Editing an antibody Fv against a bacterial glutamate decarboxylase

The target is a protein listed as glutamate decarboxylase from a Bacillota bacterium, possibly a single domain of it. The site lies mostly on helices, with some strand and loop residues. The binder is an antibody Fv with a heavy chain (HC) and a light chain (LC).

Target sequence: MWKVIYIAPSIHVAKRLKELLTAEGLLVTERALGGGETVSHGPIELLVPKSEAAEAHEILNRMLCSQAMGVRPRG

Starting Fv: VH: QVQLQQSGPELVKPGASVKISCKASGYDVNKYAMNWVKQRPGQGLEWIGRIRYGSGVMNYSEKFKGKATLTADKSSSTAYMHLSSLTSVDSAVYFCARLPRTPEDDDEDHYWGQGTSVTVSS VL: DILLTQSPAILSVSPGERVSLSCRASQSIEKDLHWYQQRTNGSPRPLIKYATTLESGIPSRFSGSGSGTDFTLNINSVESEDIADYFCQQNDDTPFTFGAGTKLELK

Structure prediction before any mutation:
Amino acid sequence: MWKVIYIAPSIHVAKRLKELLTAEGLLVTERALGGGETVSHGPIELLVPKSEAAEAHEILNRMLCSQAMGVRPRG
Amino acid sequence: QVQLQQSGPELVKPGASVKISCKASGYDVNKYAMNWVKQRPGQGLEWIGRIRYGSGVMNYSEKFKGKATLTADKSSSTAYMHLSSLTSVDSAVYFCARLPRTPEDDDEDHYWGQGTSVTVSS
Amino acid sequence: DILLTQSPAILSVSPGERVSLSCRASQSIEKDLHWYQQRTNGSPRPLIKYATTLESGIPSRFSGSGSGTDFTLNINSVESEDIADYFCQQNDDTPFTFGAGTKLELK
């Protein structure tokens, strides 16, 4: 089962965060907000397996604290 | 070939500590967490927790918080479990395991270490 | 925590018989259920991943079925080497949990 852990404002932000989370050993997938086909515009959901969600949130929070001036969380 | 090689048996006194190692080979350890499992005779299997090599992020079963401490050394591909303040209920076989992450990746099998016996005796 | 209840606790069989082992989850775990064999003094041997997928190197007499809360491990024709404990494990959510097991023994 997949859980949404973050809503990125764009596909560019989503791809960057997916790269960073994947480098930390998380299995990450993207979905256009609302569950439709992936598009190049608009908000993108990032999902991880349910069993990895707590660790994913911890890793994401650490990234945001170290990058407060760069990438901002949505949700 | 994926292999998980654990350290040898431990015989210790009550109140002591022990550190068990699990050396991984045959895969990129940064892609998977290392899980730890306890097995007492007649008690079945209990998941202790897991640790991720790169980030060091851990997830513990609540029952084992304060008892088990997980660490990992990415450069040696070795995970460790430290058990503290040992009593007779800690006598068990302890396994490390690499578990699959998702059903969508058919190539991901389960892999288990050979087990490390810990005996707490007076 | 997700409780896995296995039945029966002990199953006595003759070689060649077909057996079915049950594992029931306290809530839906979709297909996030795995089956293991464990012989005396052995490590857990993975048999079935994600309810239905056979692990590498496992004989085709083993099969798994189910989803949601009710799961079954089948052994089509039991062989003497199949005498062992069998247990289920879920990875739908942490803490991961195991069933108490079914002991398979010869009549």

All structures and binding effects here are computed, and none is measured. Numbering runs sequentially along each chain. Binder residues carry HC or LC, and residues without a chain label belong to the target.

The site includes the acidic helix residues Glu24, Glu52, Glu55 and Glu58, the basic Lys50 and Arg62, a loop of Gly25, Leu26 and Leu27, and the N-terminal Met1 and Trp2. At the start, CDR-H2 faces the glutamates, CDR-H3 rests on Leu27, and CDR-L3 meets Lys50 and Ser51. The starting Fv is the first running best.

The first design makes LC D93Q in CDR-L3, where the aspartate lies against Lys50. With this edit, predicted binding comes out about equal to the running best. The glutamine only grazes Ser51, which suggests that the old contact contributes little. The edit is not kept.

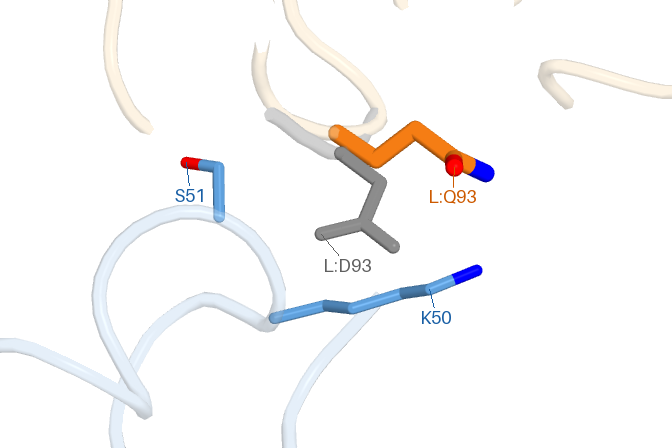
LC D93Q near Lys50 and Ser51, with the old side chain in gray, the new one in orange and target residues in blue. Throughout, dashed lines are the polar contacts of just the one model drawn; the text goes by what most predictions agree on, which may be fewer bonds.

HC R50S replaces a CDR-H2 arginine that forms a salt bridge with Glu55 and a hydrogen bond to the Ser51 backbone. With the running best as the baseline, the edit keeps predicted affinity level. Serine makes no lasting contact, and the HC Ser55 bond to Glu24 and the LC Asp93 contact with Lys50 also go. New contacts may compensate: HC Arg101 meets Glu52, HC Pro103 meets Met1, and LC Glu30 pairs with Lys50. The arginine stays.

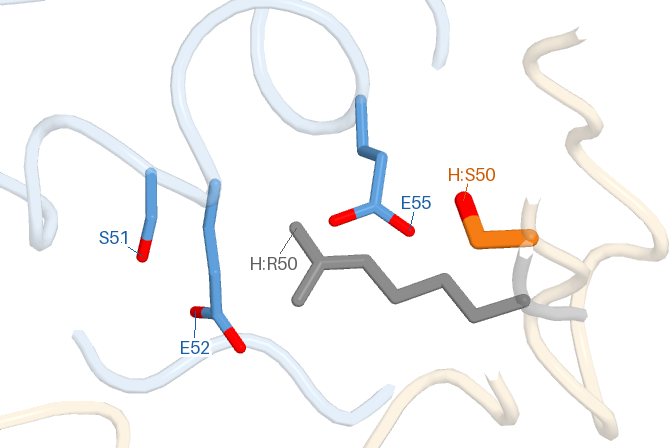
HC R50S with target Ser51, Glu52 and Glu55.

The next design combines LC E30D, at a CDR-L1 glutamate resting on Met1, with LC D92I, at a CDR-L3 aspartate salt-bridged to Lys50. Provided both are present, the binder's hold is predicted to loosen. The shorter LC Asp30 hardly reaches Met1, and LC Ile92 lies against Lys50 with no charge to offer. Elsewhere, HC Asn30 bonds to the Ala23 backbone and HC Arg101 meets Glu52, while HC Ser55 loses its bond to Glu24 and LC Asp93 leaves Lys50. The cost cannot be assigned to either edit, and both are dropped.

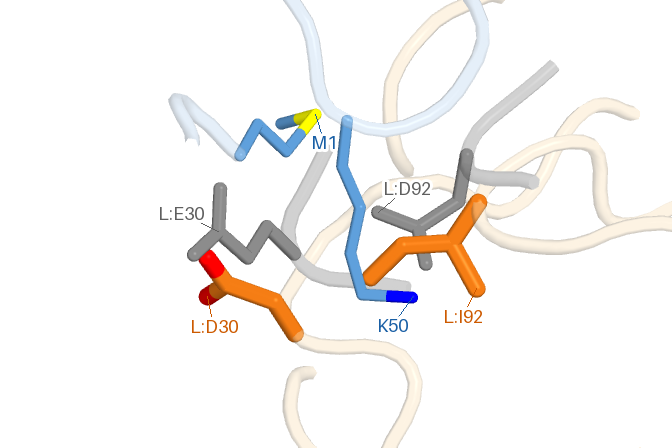
LC E30D and LC D92I with target Met1 and Lys50.

HC M58K puts a positive charge in CDR-H2, where methionine brushes Glu55 and Glu58. Modelled binding comes out much the same as for the running best. The lysine settles on neither glutamate, so merely being near acidic residues seems insufficient. The methionine stays.

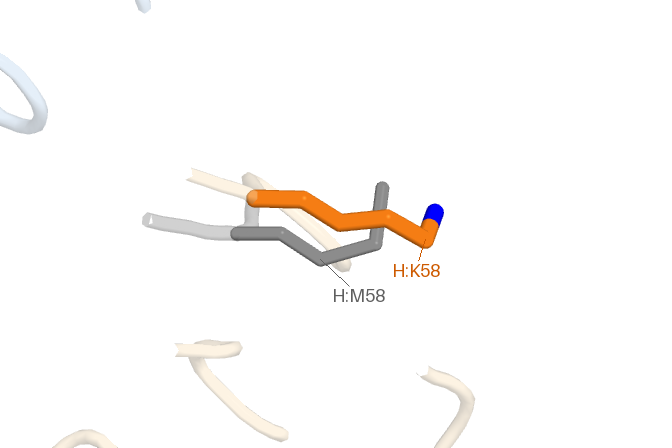
HC M58K, with no target residue close enough to draw.

HC R52N removes a CDR-H2 arginine that bridges to Glu52 and Glu55 and hydrogen-bonds to the Gly25 backbone. The edit keeps computed affinity at baseline. Asparagine only skims Glu24, Gly25 and Glu55, but HC Arg101 takes up a salt bridge with Glu52, and HC Pro103 settles against Met1 and Trp2. CDR-H3 may be making up the loss. The edit is not carried forward.

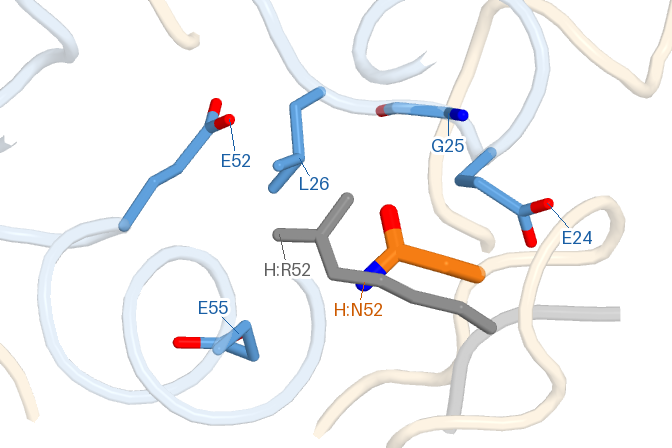
HC R52N with target Glu24, Gly25, Leu26, Glu52 and Glu55.

HC R50Y puts an aromatic ring in place of the arginine that engages Ser51 and Glu55. With tyrosine present, the hold is predicted to loosen sharply. No reliable bound arrangement emerges, so there are no new contacts to read. Since serine is tolerated here, a poor fit of the rigid ring is a likelier cause than the lost charge. The edit is dropped.

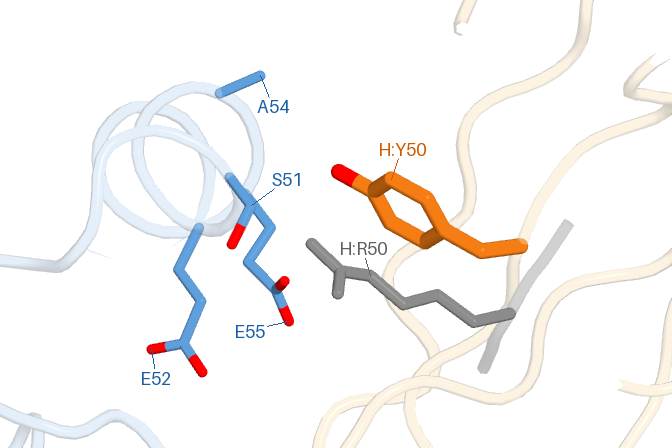
HC R50Y with target Ser51, Glu52, Ala54 and Glu55.

LC N91G removes a CDR-L3 side chain at a position in faint contact with Ser51. Predicted binding is about equal to the running best. Glycine keeps the same faint contact, so the amide apparently adds little. The running best is unchanged.

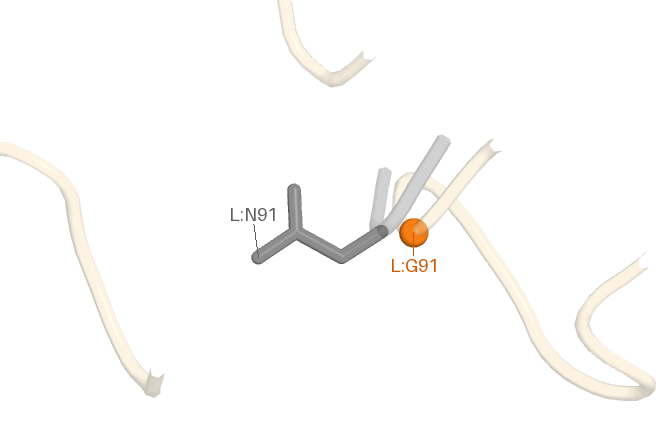
LC N91G, with no target residue within drawing distance.

HC H110D changes a CDR-H3 histidine that has no stable contact with the target. The edit leaves modelled affinity at baseline. Aspartate finds no partner either, which probably explains the indifference, and it is not kept.

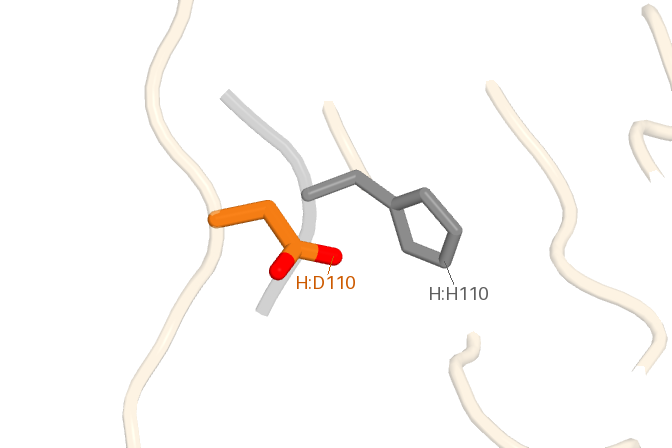
HC H110D, with no target residue near enough to show.

HC E104D shortens a CDR-H3 glutamate that grazes Trp2. With this edit in place, the binder's grip is expected to hold. The aspartate has no persistent contact, and losing so light a touch appears to cost nothing. The glutamate stays.

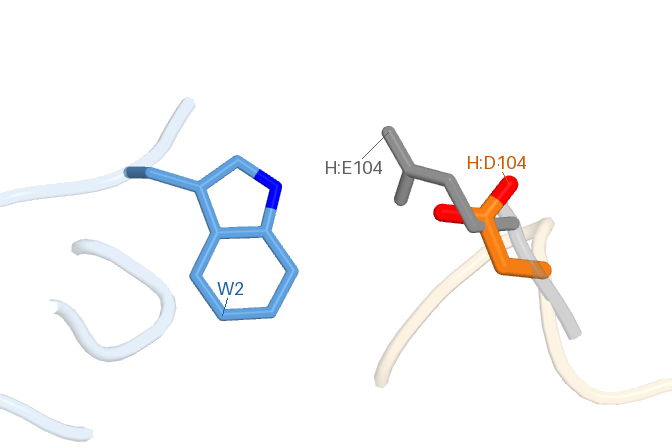
HC E104D with target Trp2.

LC D92N swaps the aspartate paired with Lys50 for a neutral amide of similar shape. Predicted binding comes out weaker than for the running best. The asparagine only brushes Lys50 and Ser51. Losing the salt bridge with nothing in return is a plausible cause, and the edit is dropped.

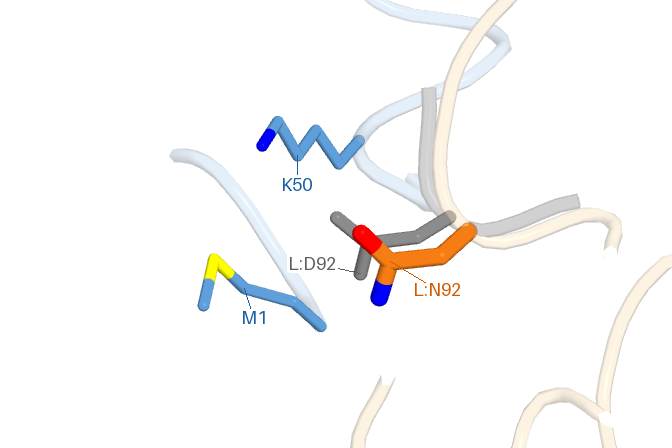
LC D92N with target Met1 and Lys50.

LC D92E lengthens the same partner of Lys50 by a methylene group. Against the running best, it keeps computed affinity at baseline. Glutamate also lacks the salt bridge and only skims Met1, Lys50 and Ser51. The bridge itself thus seems dispensable, and looser attraction to the lysine may be what separates glutamate from asparagine. The aspartate stays.

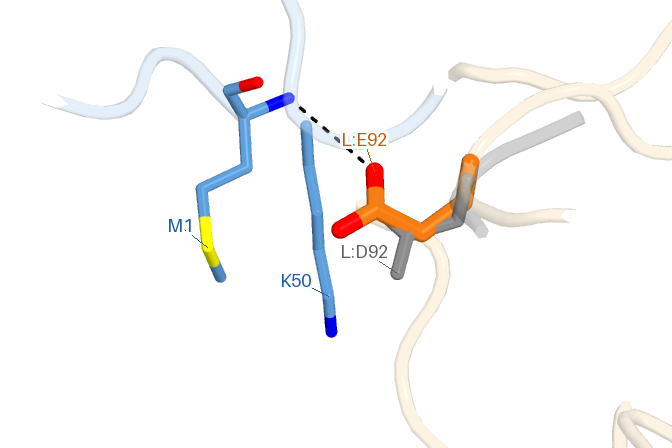
LC D92E with target Met1 and Lys50.

HC E104P puts a backbone-restricting proline where the CDR-H3 glutamate lightly meets Trp2. The predicted hold is unchanged. Proline makes no regular contact, but others shift. HC Arg52 moves its bond from the Gly25 backbone to that of Glu24, HC Ser55 gains a bond to Glu24 and leaves Ile59, and HC Thr102 trades Leu27 for Pro49. These exchanges seem to cancel, and the edit is not kept.

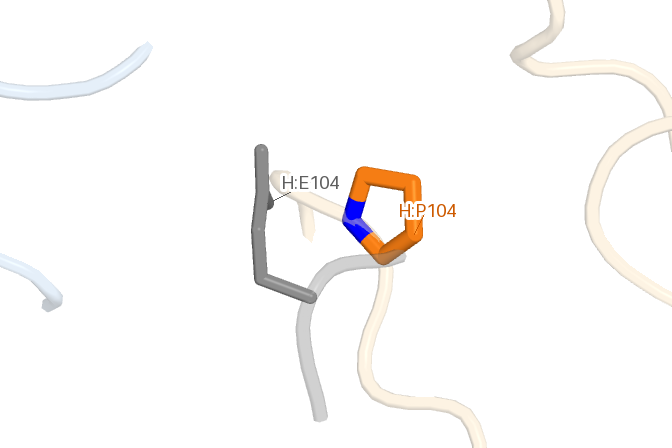
HC E104P, with the old binder laid onto the new pose and no target residue close enough to draw.

HC R52Y replaces the arginine that engages Gly25, Glu52 and Glu55. With this edit, predicted binding comes out stronger than for the running best. The tyrosine lies against Gly25, Leu26 and Glu55 and hydrogen-bonds to Glu52, while HC Pro103 gains contact with Met1, Trp2 and Pro49. Asparagine here also brings in HC Pro103 without a benefit, so the gain probably comes from a ring that covers the target loop while its hydroxyl keeps a polar link. This design becomes the running best.

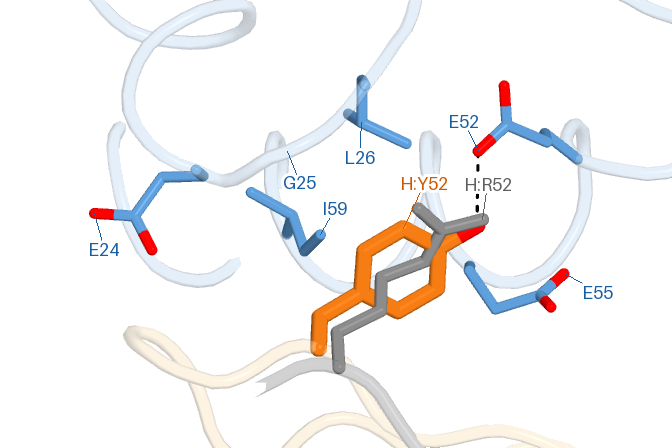
HC R52Y with target Glu24, Gly25, Leu26, Glu52, Glu55 and Ile59.

LC D32N neutralizes a CDR-L1 aspartate in slight contact with Met1. With the new running best as the baseline, modelled affinity stays level. Asparagine touches Met1 just as lightly, so the charge appears unimportant here. The edit is not kept.

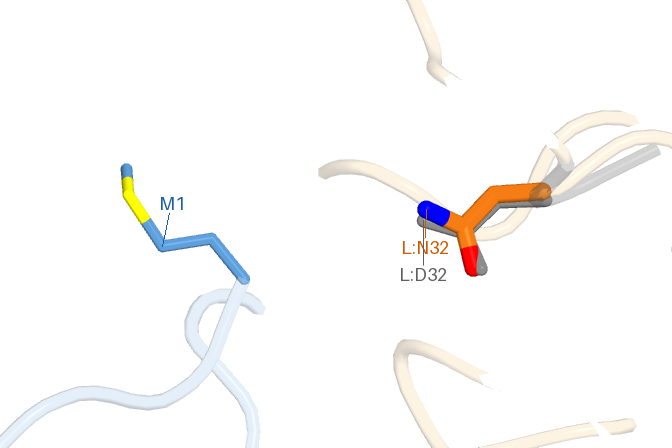
LC D32N with target Met1.

HC G54D adds an acidic side chain to CDR-H2, where glycine just reaches Glu24. Provided it is present, the hold is predicted to loosen. The new carboxylate sits close to that of Glu24, making repulsion the likely reason. The edit is dropped.

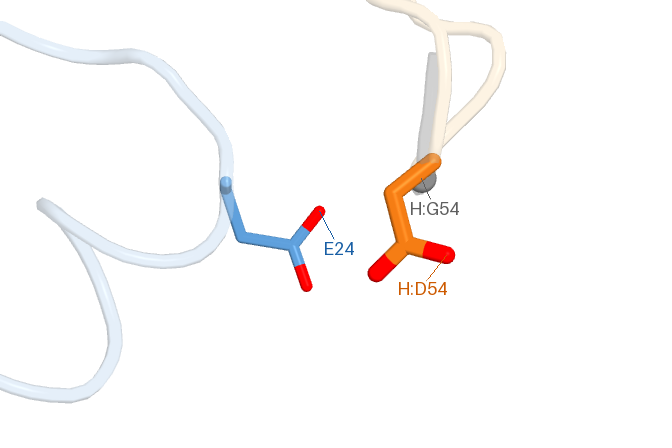
HC G54D with target Glu24.

HC A33P changes a CDR-H1 alanine that grazes Gly25. Computed binding comes out stronger than for the running best. Proline also only grazes Gly25, so its own contact does not explain the result. In CDR-H3, however, HC Arg101 gains a salt bridge with Glu52 and HC Glu104 a hydrogen bond to Trp2. The proline may act indirectly, by stiffening its loop or adjusting how the neighboring loops sit. It joins HC R52Y in the running best.

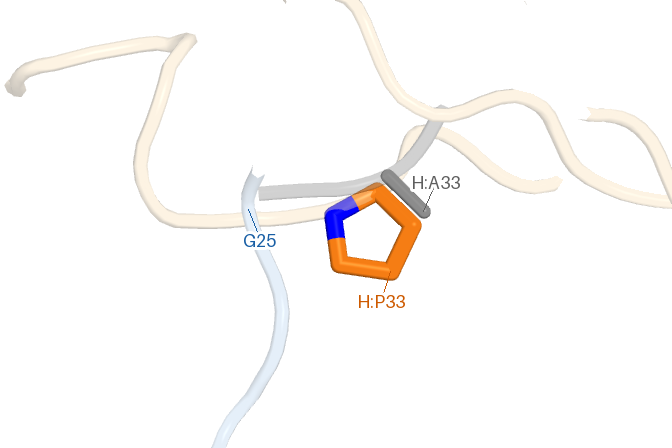
HC A33P with target Gly25.

HC N30T and HC G54R come together. The CDR-H1 asparagine shares a backbone-to-backbone hydrogen bond with Gly25, and the CDR-H2 glycine lightly touches Glu24. Relative to the running best, the pair raises predicted affinity. HC Thr30 keeps the backbone bond, while HC Arg54 lies along Glu24 and hydrogen-bonds to the Ala23 backbone. A positive side chain plausibly suits a spot where aspartate fares poorly, though no salt bridge appears. Neither edit is tested alone, so the credit stays with the pair, and both are carried forward.

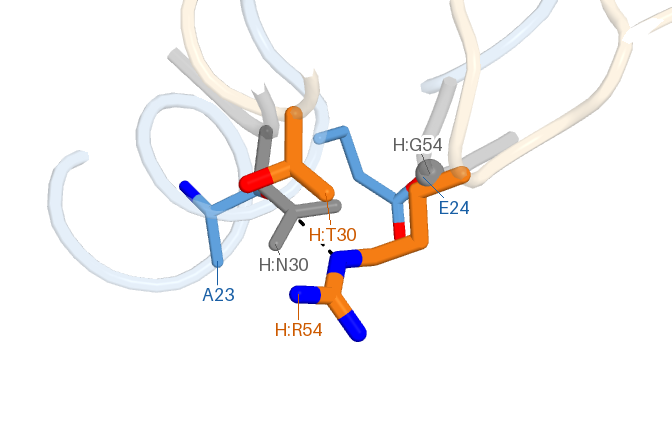
HC N30T and HC G54R with target Ala23 and Glu24.

LC D92T puts a small, branched, neutral residue in place of the aspartate bridged to Lys50. With threonine present, the grip is predicted to hold. The bridge goes, and both LC Thr92 and LC Glu30 gain packing against Met1. This may repay the lost charge in a way asparagine does not, although the heavy chain also differs between those two designs. The edit is not kept.

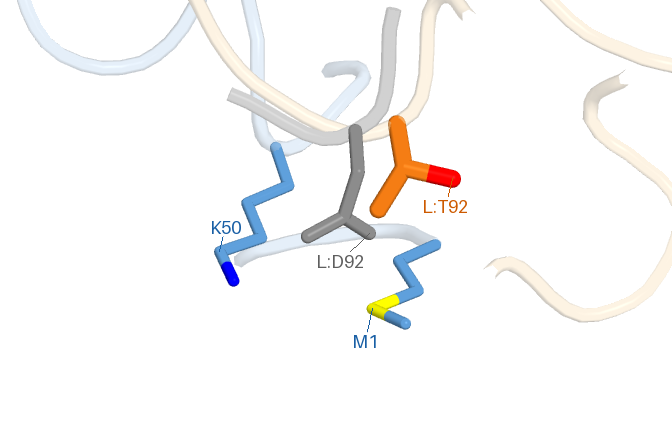
LC D92T with target Met1 and Lys50.

The best design overall carries HC N30T, HC A33P, HC R52Y and HC G54R, with the light chain unchanged. It is predicted to bind far better than the starting Fv, and its interface is modelled with confidence.

Final Fv: VH: QVQLQQSGPELVKPGASVKISCKASGYDVTKYPMNWVKQRPGQGLEWIGRIYYRSGVMNYSEKFKGKATLTADKSSSTAYMHLSSLTSVDSAVYFCARLPRTPEDDDEDHYWGQGTSVTVSS VL: DILLTQSPAILSVSPGERVSLSCRASQSIEKDLHWYQQRTNGSPRPLIKYATTLESGIPSRFSGSGSGTDFTLNINSVESEDIADYFCQQNDDTPFTFGAGTKLELK

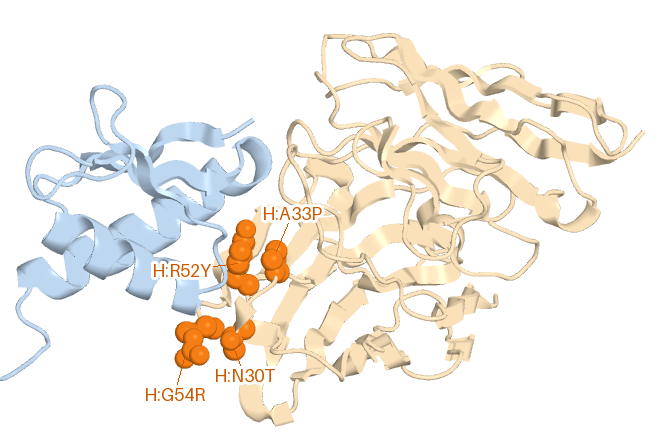
The whole final complex, with the target in pale blue, the binder in pale orange and side chains that differ from the start as orange spheres.

The predictions favor a binder that engages this target mainly through CDR-H2. Although the surface is acidic, HC position 52 does better with tyrosine, which covers Gly25 and Leu26 and bonds to Glu52, than with a salt-bridging arginine. Arginine at HC 54 is favored in company with threonine at HC 30, and proline is favored at HC 33, probably for loop shape. HC 50 accepts either an arginine paired with Glu55 or a small serine.

Around these, the modelled interface uses the HC Ser55 backbone at Glu24 and Arg62, and the hydrophobic HC Val57 against Glu55, Glu58 and Ile59. In CDR-H3, HC Arg101 pairs with Glu52, HC Thr102 covers Leu27 and HC Pro103 meets Met1, while LC Phe96 rests on Ser51. These positions are never edited, so their preferences remain open. LC 92 appears to want either an acid near Lys50 or a residue that packs against Met1 instead.

The predictions argue most strongly against tyrosine at HC 50. They also disfavor aspartate at HC 54 beside Glu24, asparagine at LC 92, and LC D92I combined with LC E30D. The edits tried at HC 58, 104 and 110 and at LC 32, 91 and 93 leave predicted binding about where it is.